# Fitting a minibinder to a Sphingomonadaceae ester cyclase

The binder covers a mixed surface of helices and loops on an ester cyclase from Sphingomonadaceae. Leucines, a methionine and aromatic side chains provide nonpolar ground, while several arginines and an aspartate add charge.

The target sequence, which may be one domain of the protein, is: MSGAGSTDAIKAVAAIYYAEHAAPMEQSMRAIAEDVIYHNRPGAPTTLQLWKDRENRFRVAMSEITTTVHRQIAEGDLVTTHWTLEAVHSGRLMDYPASGRRIKMDSICIDRVVGGLVVEHWGVRNLLAVLRAIGAVPTFEPPRPDRTAA

The starting minibinder, 80 residues long, is: SDEELTEEEAKERIRAVGVDVDDADELEALFNAQLVYFGVVAVDAEKDPKKLLRLVKFIIDFQGLTPEALAEIAEAARAS

Each design is made from the running best, initially this starting sequence, and ranked against it. All structures and changes in binding are computational predictions, and none has been confirmed by measurement.

## 1. D2L

What happens when D2L puts leucine in the binder's opening loop? The design ranks worse. Binder Asp2 rests against target Leu50 and Arg54 and makes a backbone hydrogen bond to target Arg57. The variant cannot be placed reliably, but an acid may suit these arginines better than a hydrocarbon does.

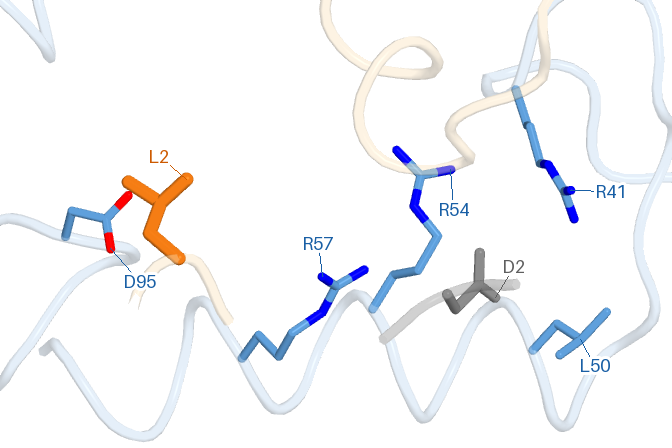
D2L is laid onto the earlier pose, with the old side chain gray, the new one orange, and target Arg41, Leu50, Arg54, Arg57 and Asp95 blue. Only one of the repeated predictions is pictured each time, with dashes for its possible hydrogen bonds; a bond that most other predictions lack is treated as absent in the text.

## 2. F58V

How does F58V, in the binder's third helix, fare? It is expected to hurt. Binder Phe58 lies against target Leu93, Met94, Tyr96 and Leu131. The new pose is uncertain, though valine is probably too short to span that patch.

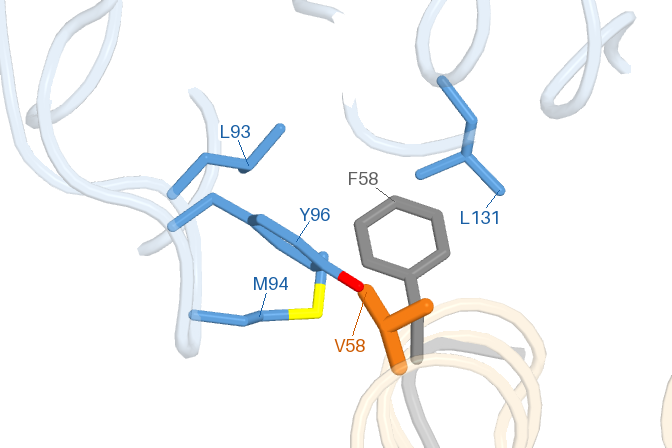
F58V is shown with target Leu93, Met94, Tyr96 and Leu131.

## 3. V43R

What does V43R do in the loop after the binder's second helix? The substitution is computed to be unfavorable. Binder Val43 makes a nonpolar contact with target Leu128. No dependable pose emerges for arginine, whose long, charged side chain plausibly makes a poorer partner for leucine.

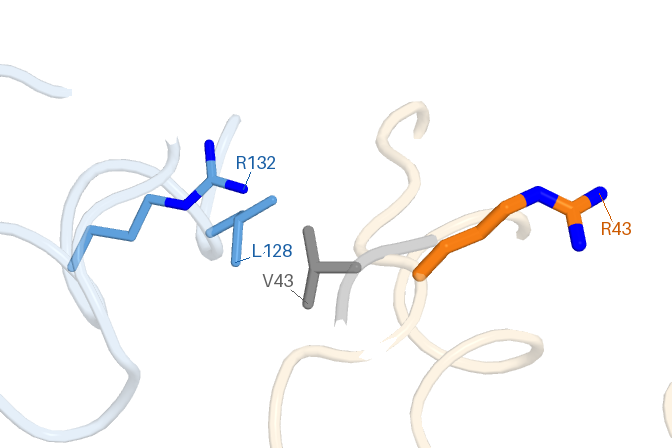
V43R appears beside target Leu128 and Arg132.

## 4. F38M and G39I

What if F38M and G39I alter the end of the second helix and the adjoining loop together? The pair ranks worse. Binder Phe38 touches target Pro42, while binder Gly39 has no steady partner. With the variant's placement unresolved, this design alone cannot assign the loss to either substitution.

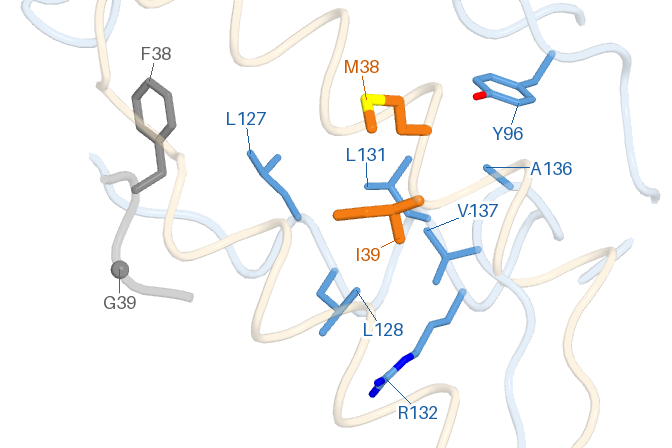
F38M and G39I are laid onto the earlier pose, with target residues including Leu127, Leu128 and Leu131.

## 5. F38M

How does F38M behave alone? It is predicted to destabilize the complex, so it needs no change at binder Gly39 to do harm. The pose is again uncertain, but flexible methionine may be a poor replacement for the flat ring that meets target Pro42.

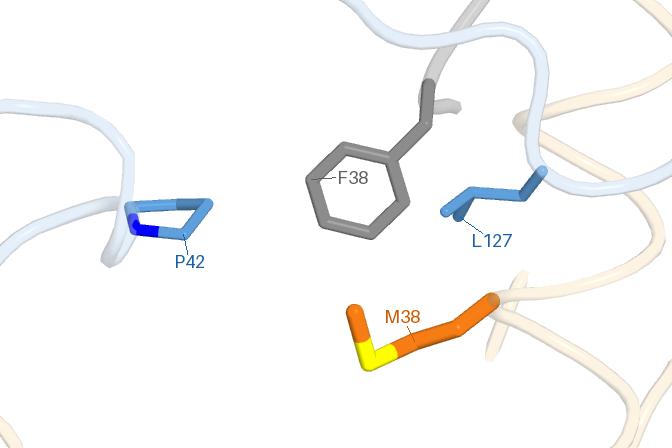
F38M is laid onto the earlier pose near target Pro42 and Leu127.

## 6. D44I

What follows when D44I makes a loop position nonpolar? The modelled interface deteriorates. Binder Asp44 only grazes target Phe140, and the variant has no trustworthy pose, so the contacts do not explain this result.

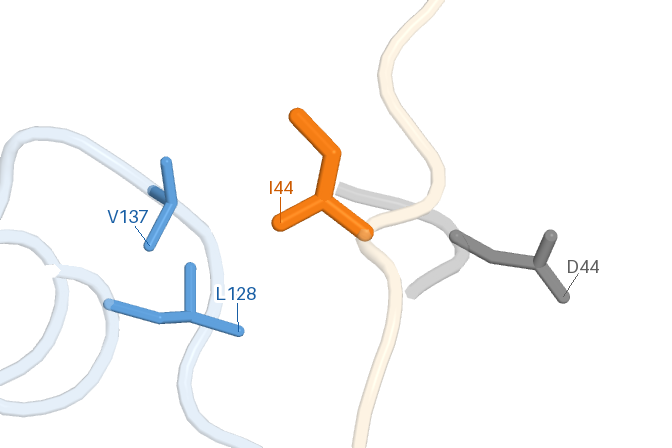
D44I is shown with target Leu128 and Val137.

## 7. V41E and Q63E

How do two glutamates fare, V41E in a loop and Q63E in the third helix? This design ranks far better and becomes the running best, carrying both forward.

Binder Gln63 touches target Leu127 and makes a backbone hydrogen bond to target Arg54. Glu63 keeps the leucine contact, lies along that arginine and forms a salt bridge with it. Binder Glu41 settles against target Leu128, which Val41 only brushes. Elsewhere, binder Phe62 gains contact with target Arg125, and binder Asp2 leaves target Leu50. The new charge pair is an appealing explanation, but this comparison isolates neither substitution.

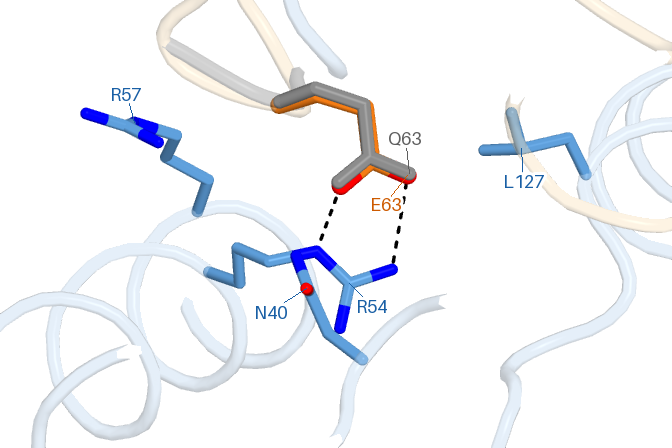
Q63E is shown with the old binder laid onto the new pose, among target Asn40, Arg54, Arg57 and Leu127.

## 8. A69E

What does A69E bring to the fourth helix? The modelled interface improves, and the substitution joins the running best. Binder Ala69 has no lasting target contact, whereas Glu69 reaches target Arg41 and forms a salt bridge. Its added length and negative charge probably both matter. Binder Glu63 also gains a backbone hydrogen bond to that arginine, and binder Phe62 trades contact with target Arg125 for target Arg54.

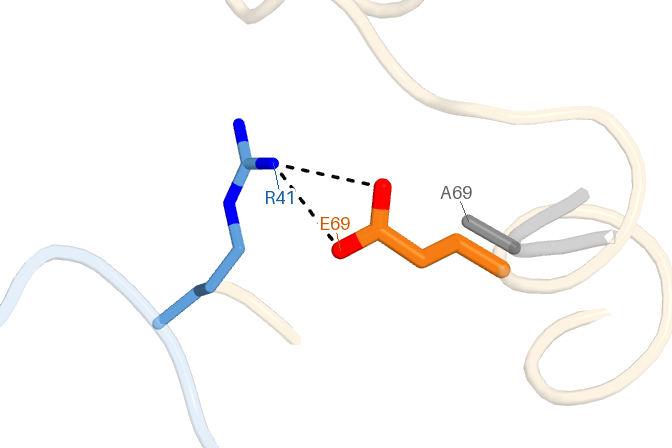
A69E appears beside target Arg41.

## 9. E63M

What happens when E63M exchanges an acid for methionine in the third helix? The design ranks far worse. In the running best, binder Glu63 forms salt bridges with target Arg41 and Arg54. Met63 keeps the backbone hydrogen bond to Arg41 and touches target Arg125 and Leu127, but the bridges vanish, and binder Phe62 loses its packing against target Arg54. Designs with glutamine or methionine here both trail their glutamate counterparts, which suggests that charge matters at this position.

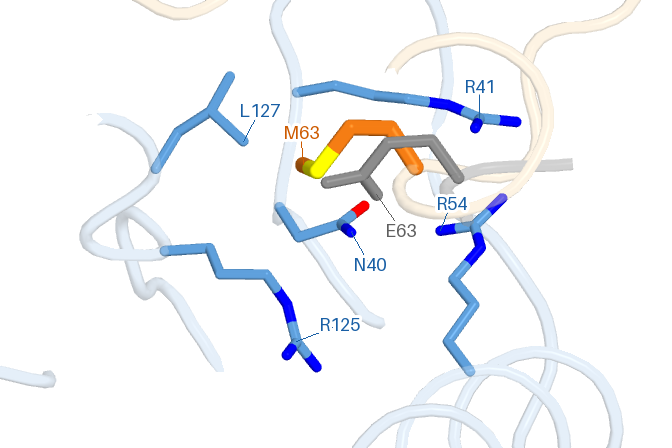
E63M is shown with target Asn40, Arg41, Arg54, Arg125 and Leu127.

## 10. F62W

How does the larger ring of F62W fare in the same helix? It is computed to be strongly unfavorable. Binder Phe62 nestles among target Arg54, Arg57, Phe58, Leu93, Met94 and Leu127. Tryptophan retains Leu93, Met94 and Leu127 and adds target Arg125, but stops packing against the rest, and the backbone hydrogen bond moves from target Arg57 to Arg54.

Binder Glu63 and Glu69 also lose packing against their arginine partners. The extra bulk may therefore disturb the fit of a whole neighborhood.

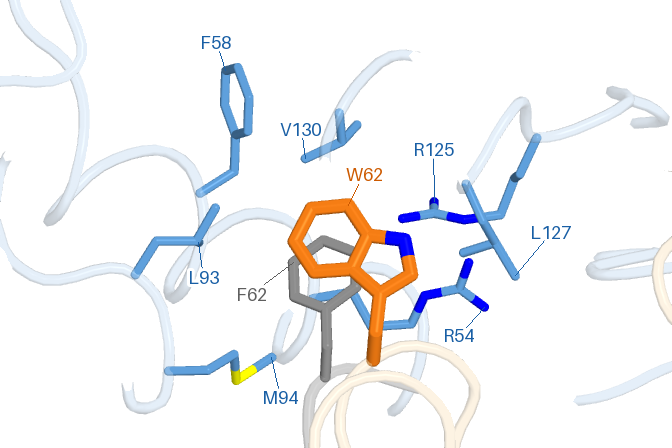
F62W is shown among target residues including Arg54, Phe58, Leu93, Met94 and Leu127.

## 11. F62N and L65E

What about a small polar residue there, F62N, together with L65E in the following loop? The pair is expected to hurt greatly. Asparagine probably cannot fill the space of binder Phe62, while binder Leu65 has only a glancing contact with target Arg41 to lose. The missing ring is the likelier cause, although the variant's pose is unreliable and the effects cannot be separated.

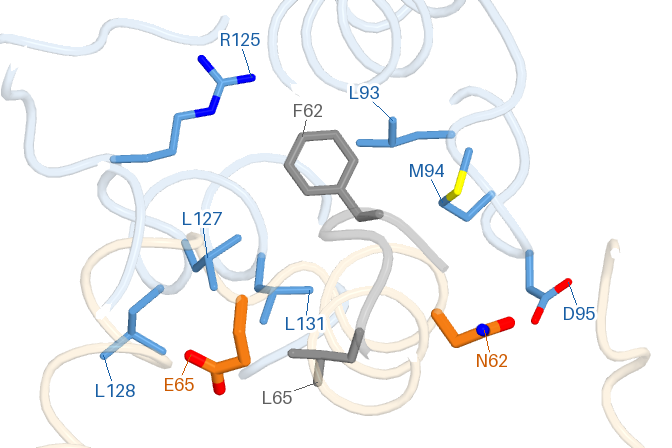
F62N and L65E are laid onto the earlier pose, with target residues including Leu93, Met94, Arg125 and Leu127.

## 12. F38Y and K51F

How do F38Y in the second helix and K51F in the third combine? The modelled interface deteriorates sharply. Binder Phe38 now rests on target Arg41 and Leu127, and binder Lys51 skims target Tyr96. The variant cannot be positioned with confidence, leaving open whether the added hydroxyl, the exchange of lysine for a ring, or both are responsible.

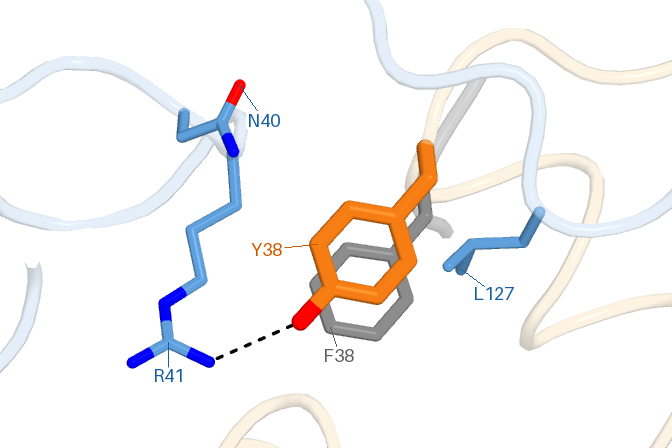
F38Y appears with target Asn40, Arg41 and Leu127.

## 13. F58S

What does F58S do in the third helix? It is predicted to destabilize the complex greatly. Binder Phe58 covers target Leu93, Met94, Tyr96 and Leu131, of which serine reaches only Met94. Binder Asp61 loses packing against target Met94, as does binder Glu69 against target Arg41, although binder Arg54 gains a hydrogen bond to the backbone of target Asp95. Taken with F58V, this suggests that the patch needs a large nonpolar side chain.

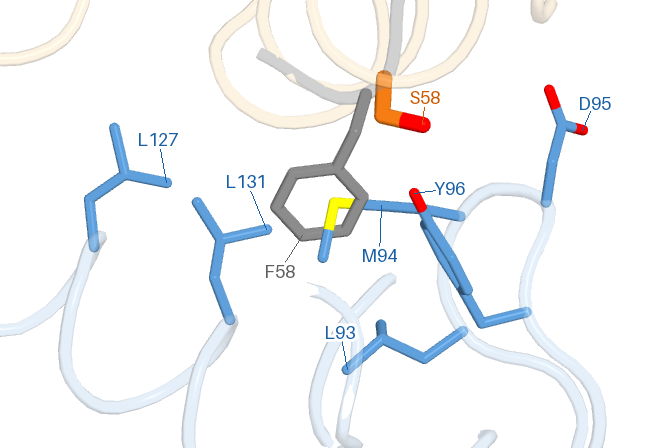
F58S is shown with target residues including Leu93, Met94, Tyr96 and Leu131.

## 14. V40N

What happens when V40N places an amide in the loop after the second helix? The design ranks better and becomes the running best. Binder Val40 hardly reaches target Arg125 and Leu127. Asn40 hydrogen-bonds to the backbone of target Arg125, Leu127 and Leu128 and lies against those leucines, while binder Leu35 gains contact with target Leu128.

An amide can both donate and accept hydrogen bonds, which valine's side chain cannot. That probably explains the gain: even a leucine-rich stretch offers polar backbone groups.

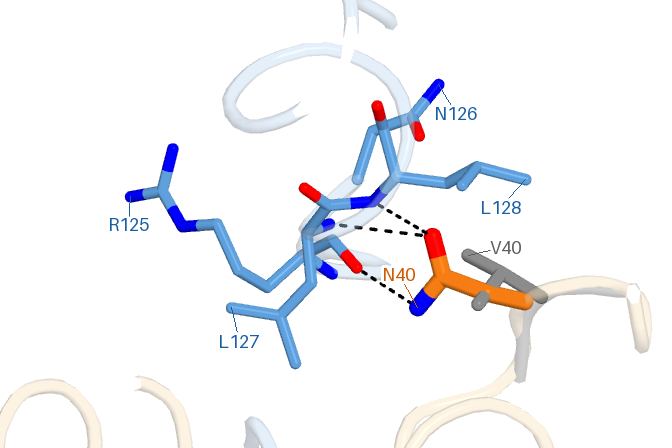
V40N is shown beside target Arg125, Asn126, Leu127 and Leu128.

## 15. A45V and L55F

How does the binder respond to extra bulk from A45V in a loop and L55F in the third helix? The combination ranks far worse. Binder Val45 reaches target Val137, whereas Ala45 has no steady contact. Binder Phe55 keeps the contacts of Leu55 with target Ala136 and Val137 but loses target Leu131, and binder Phe62 stops packing against target Arg57. The new ring may fit poorly, though neither substitution is tested alone.

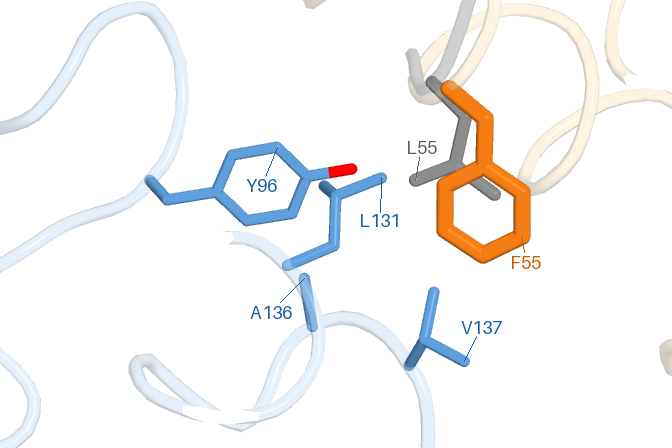
L55F appears with target Tyr96, Leu131, Ala136 and Val137.

## 16. K57E

What follows from reversing a charge in the third helix with K57E? The substitution is computed to be unfavorable. Binder Lys57 forms a salt bridge with target Asp95, whereas Glu57 puts a like charge beside it, probably turning attraction into repulsion. Binder Arg54 also loses packing against that aspartate. Binder Asp61 is no longer close to it, and binder Tyr37 gains contact with target Arg41, but these shifts apparently do not compensate.

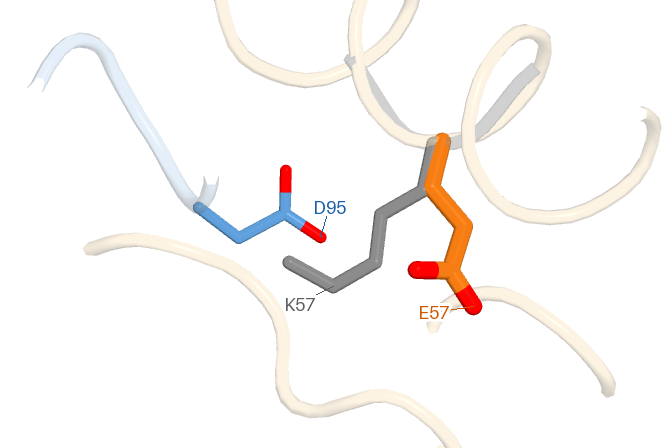
K57E is shown beside target Asp95.

## The overall best and what the target favors

The overall best is design 14, which carries V40N, V41E, Q63E and A69E. It ranks far better than the start, and its interface is predicted with confidence.

Its sequence is: SDEELTEEEAKERIRAVGVDVDDADELEALFNAQLVYFGNEAVDAEKDPKKLLRLVKFIIDFEGLTPEELAEIAEAARAS

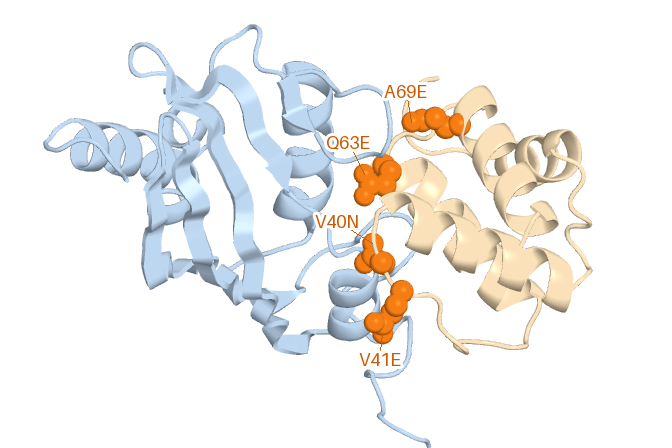
The whole final complex shows the target in pale blue and the binder in pale orange, with side chains that differ from the start as orange spheres.

The predictions favor a nonpolar center of well-matched size. Binder Phe58 and Phe62 cover the patch around target Leu93 and Met94. Binder Phe38 meets target Arg41 and Leu127, binder Leu55 meets target Leu131, Ala136 and Val137, and binder Val43 meets target Leu128.

Around that center, they favor charges matched to local partners. In the final model, binder Glu63 pairs with target Arg54, binder Glu69 with target Arg41, binder Glu41 with target Arg132, and binder Glu4 with target Arg92. Target Asp95 instead favors a positive partner, binder Lys57. At binder position 40, asparagine is preferred to valine, apparently because it engages the target's backbone.

The predictions argue against shrinking binder Phe58, enlarging Phe62 to tryptophan, exchanging Phe38 for methionine or putting arginine at position 43. They also disfavor reversing the charge of binder Lys57, and the nonpolar replacements tried for the binder's acids at positions 2, 44 and 63.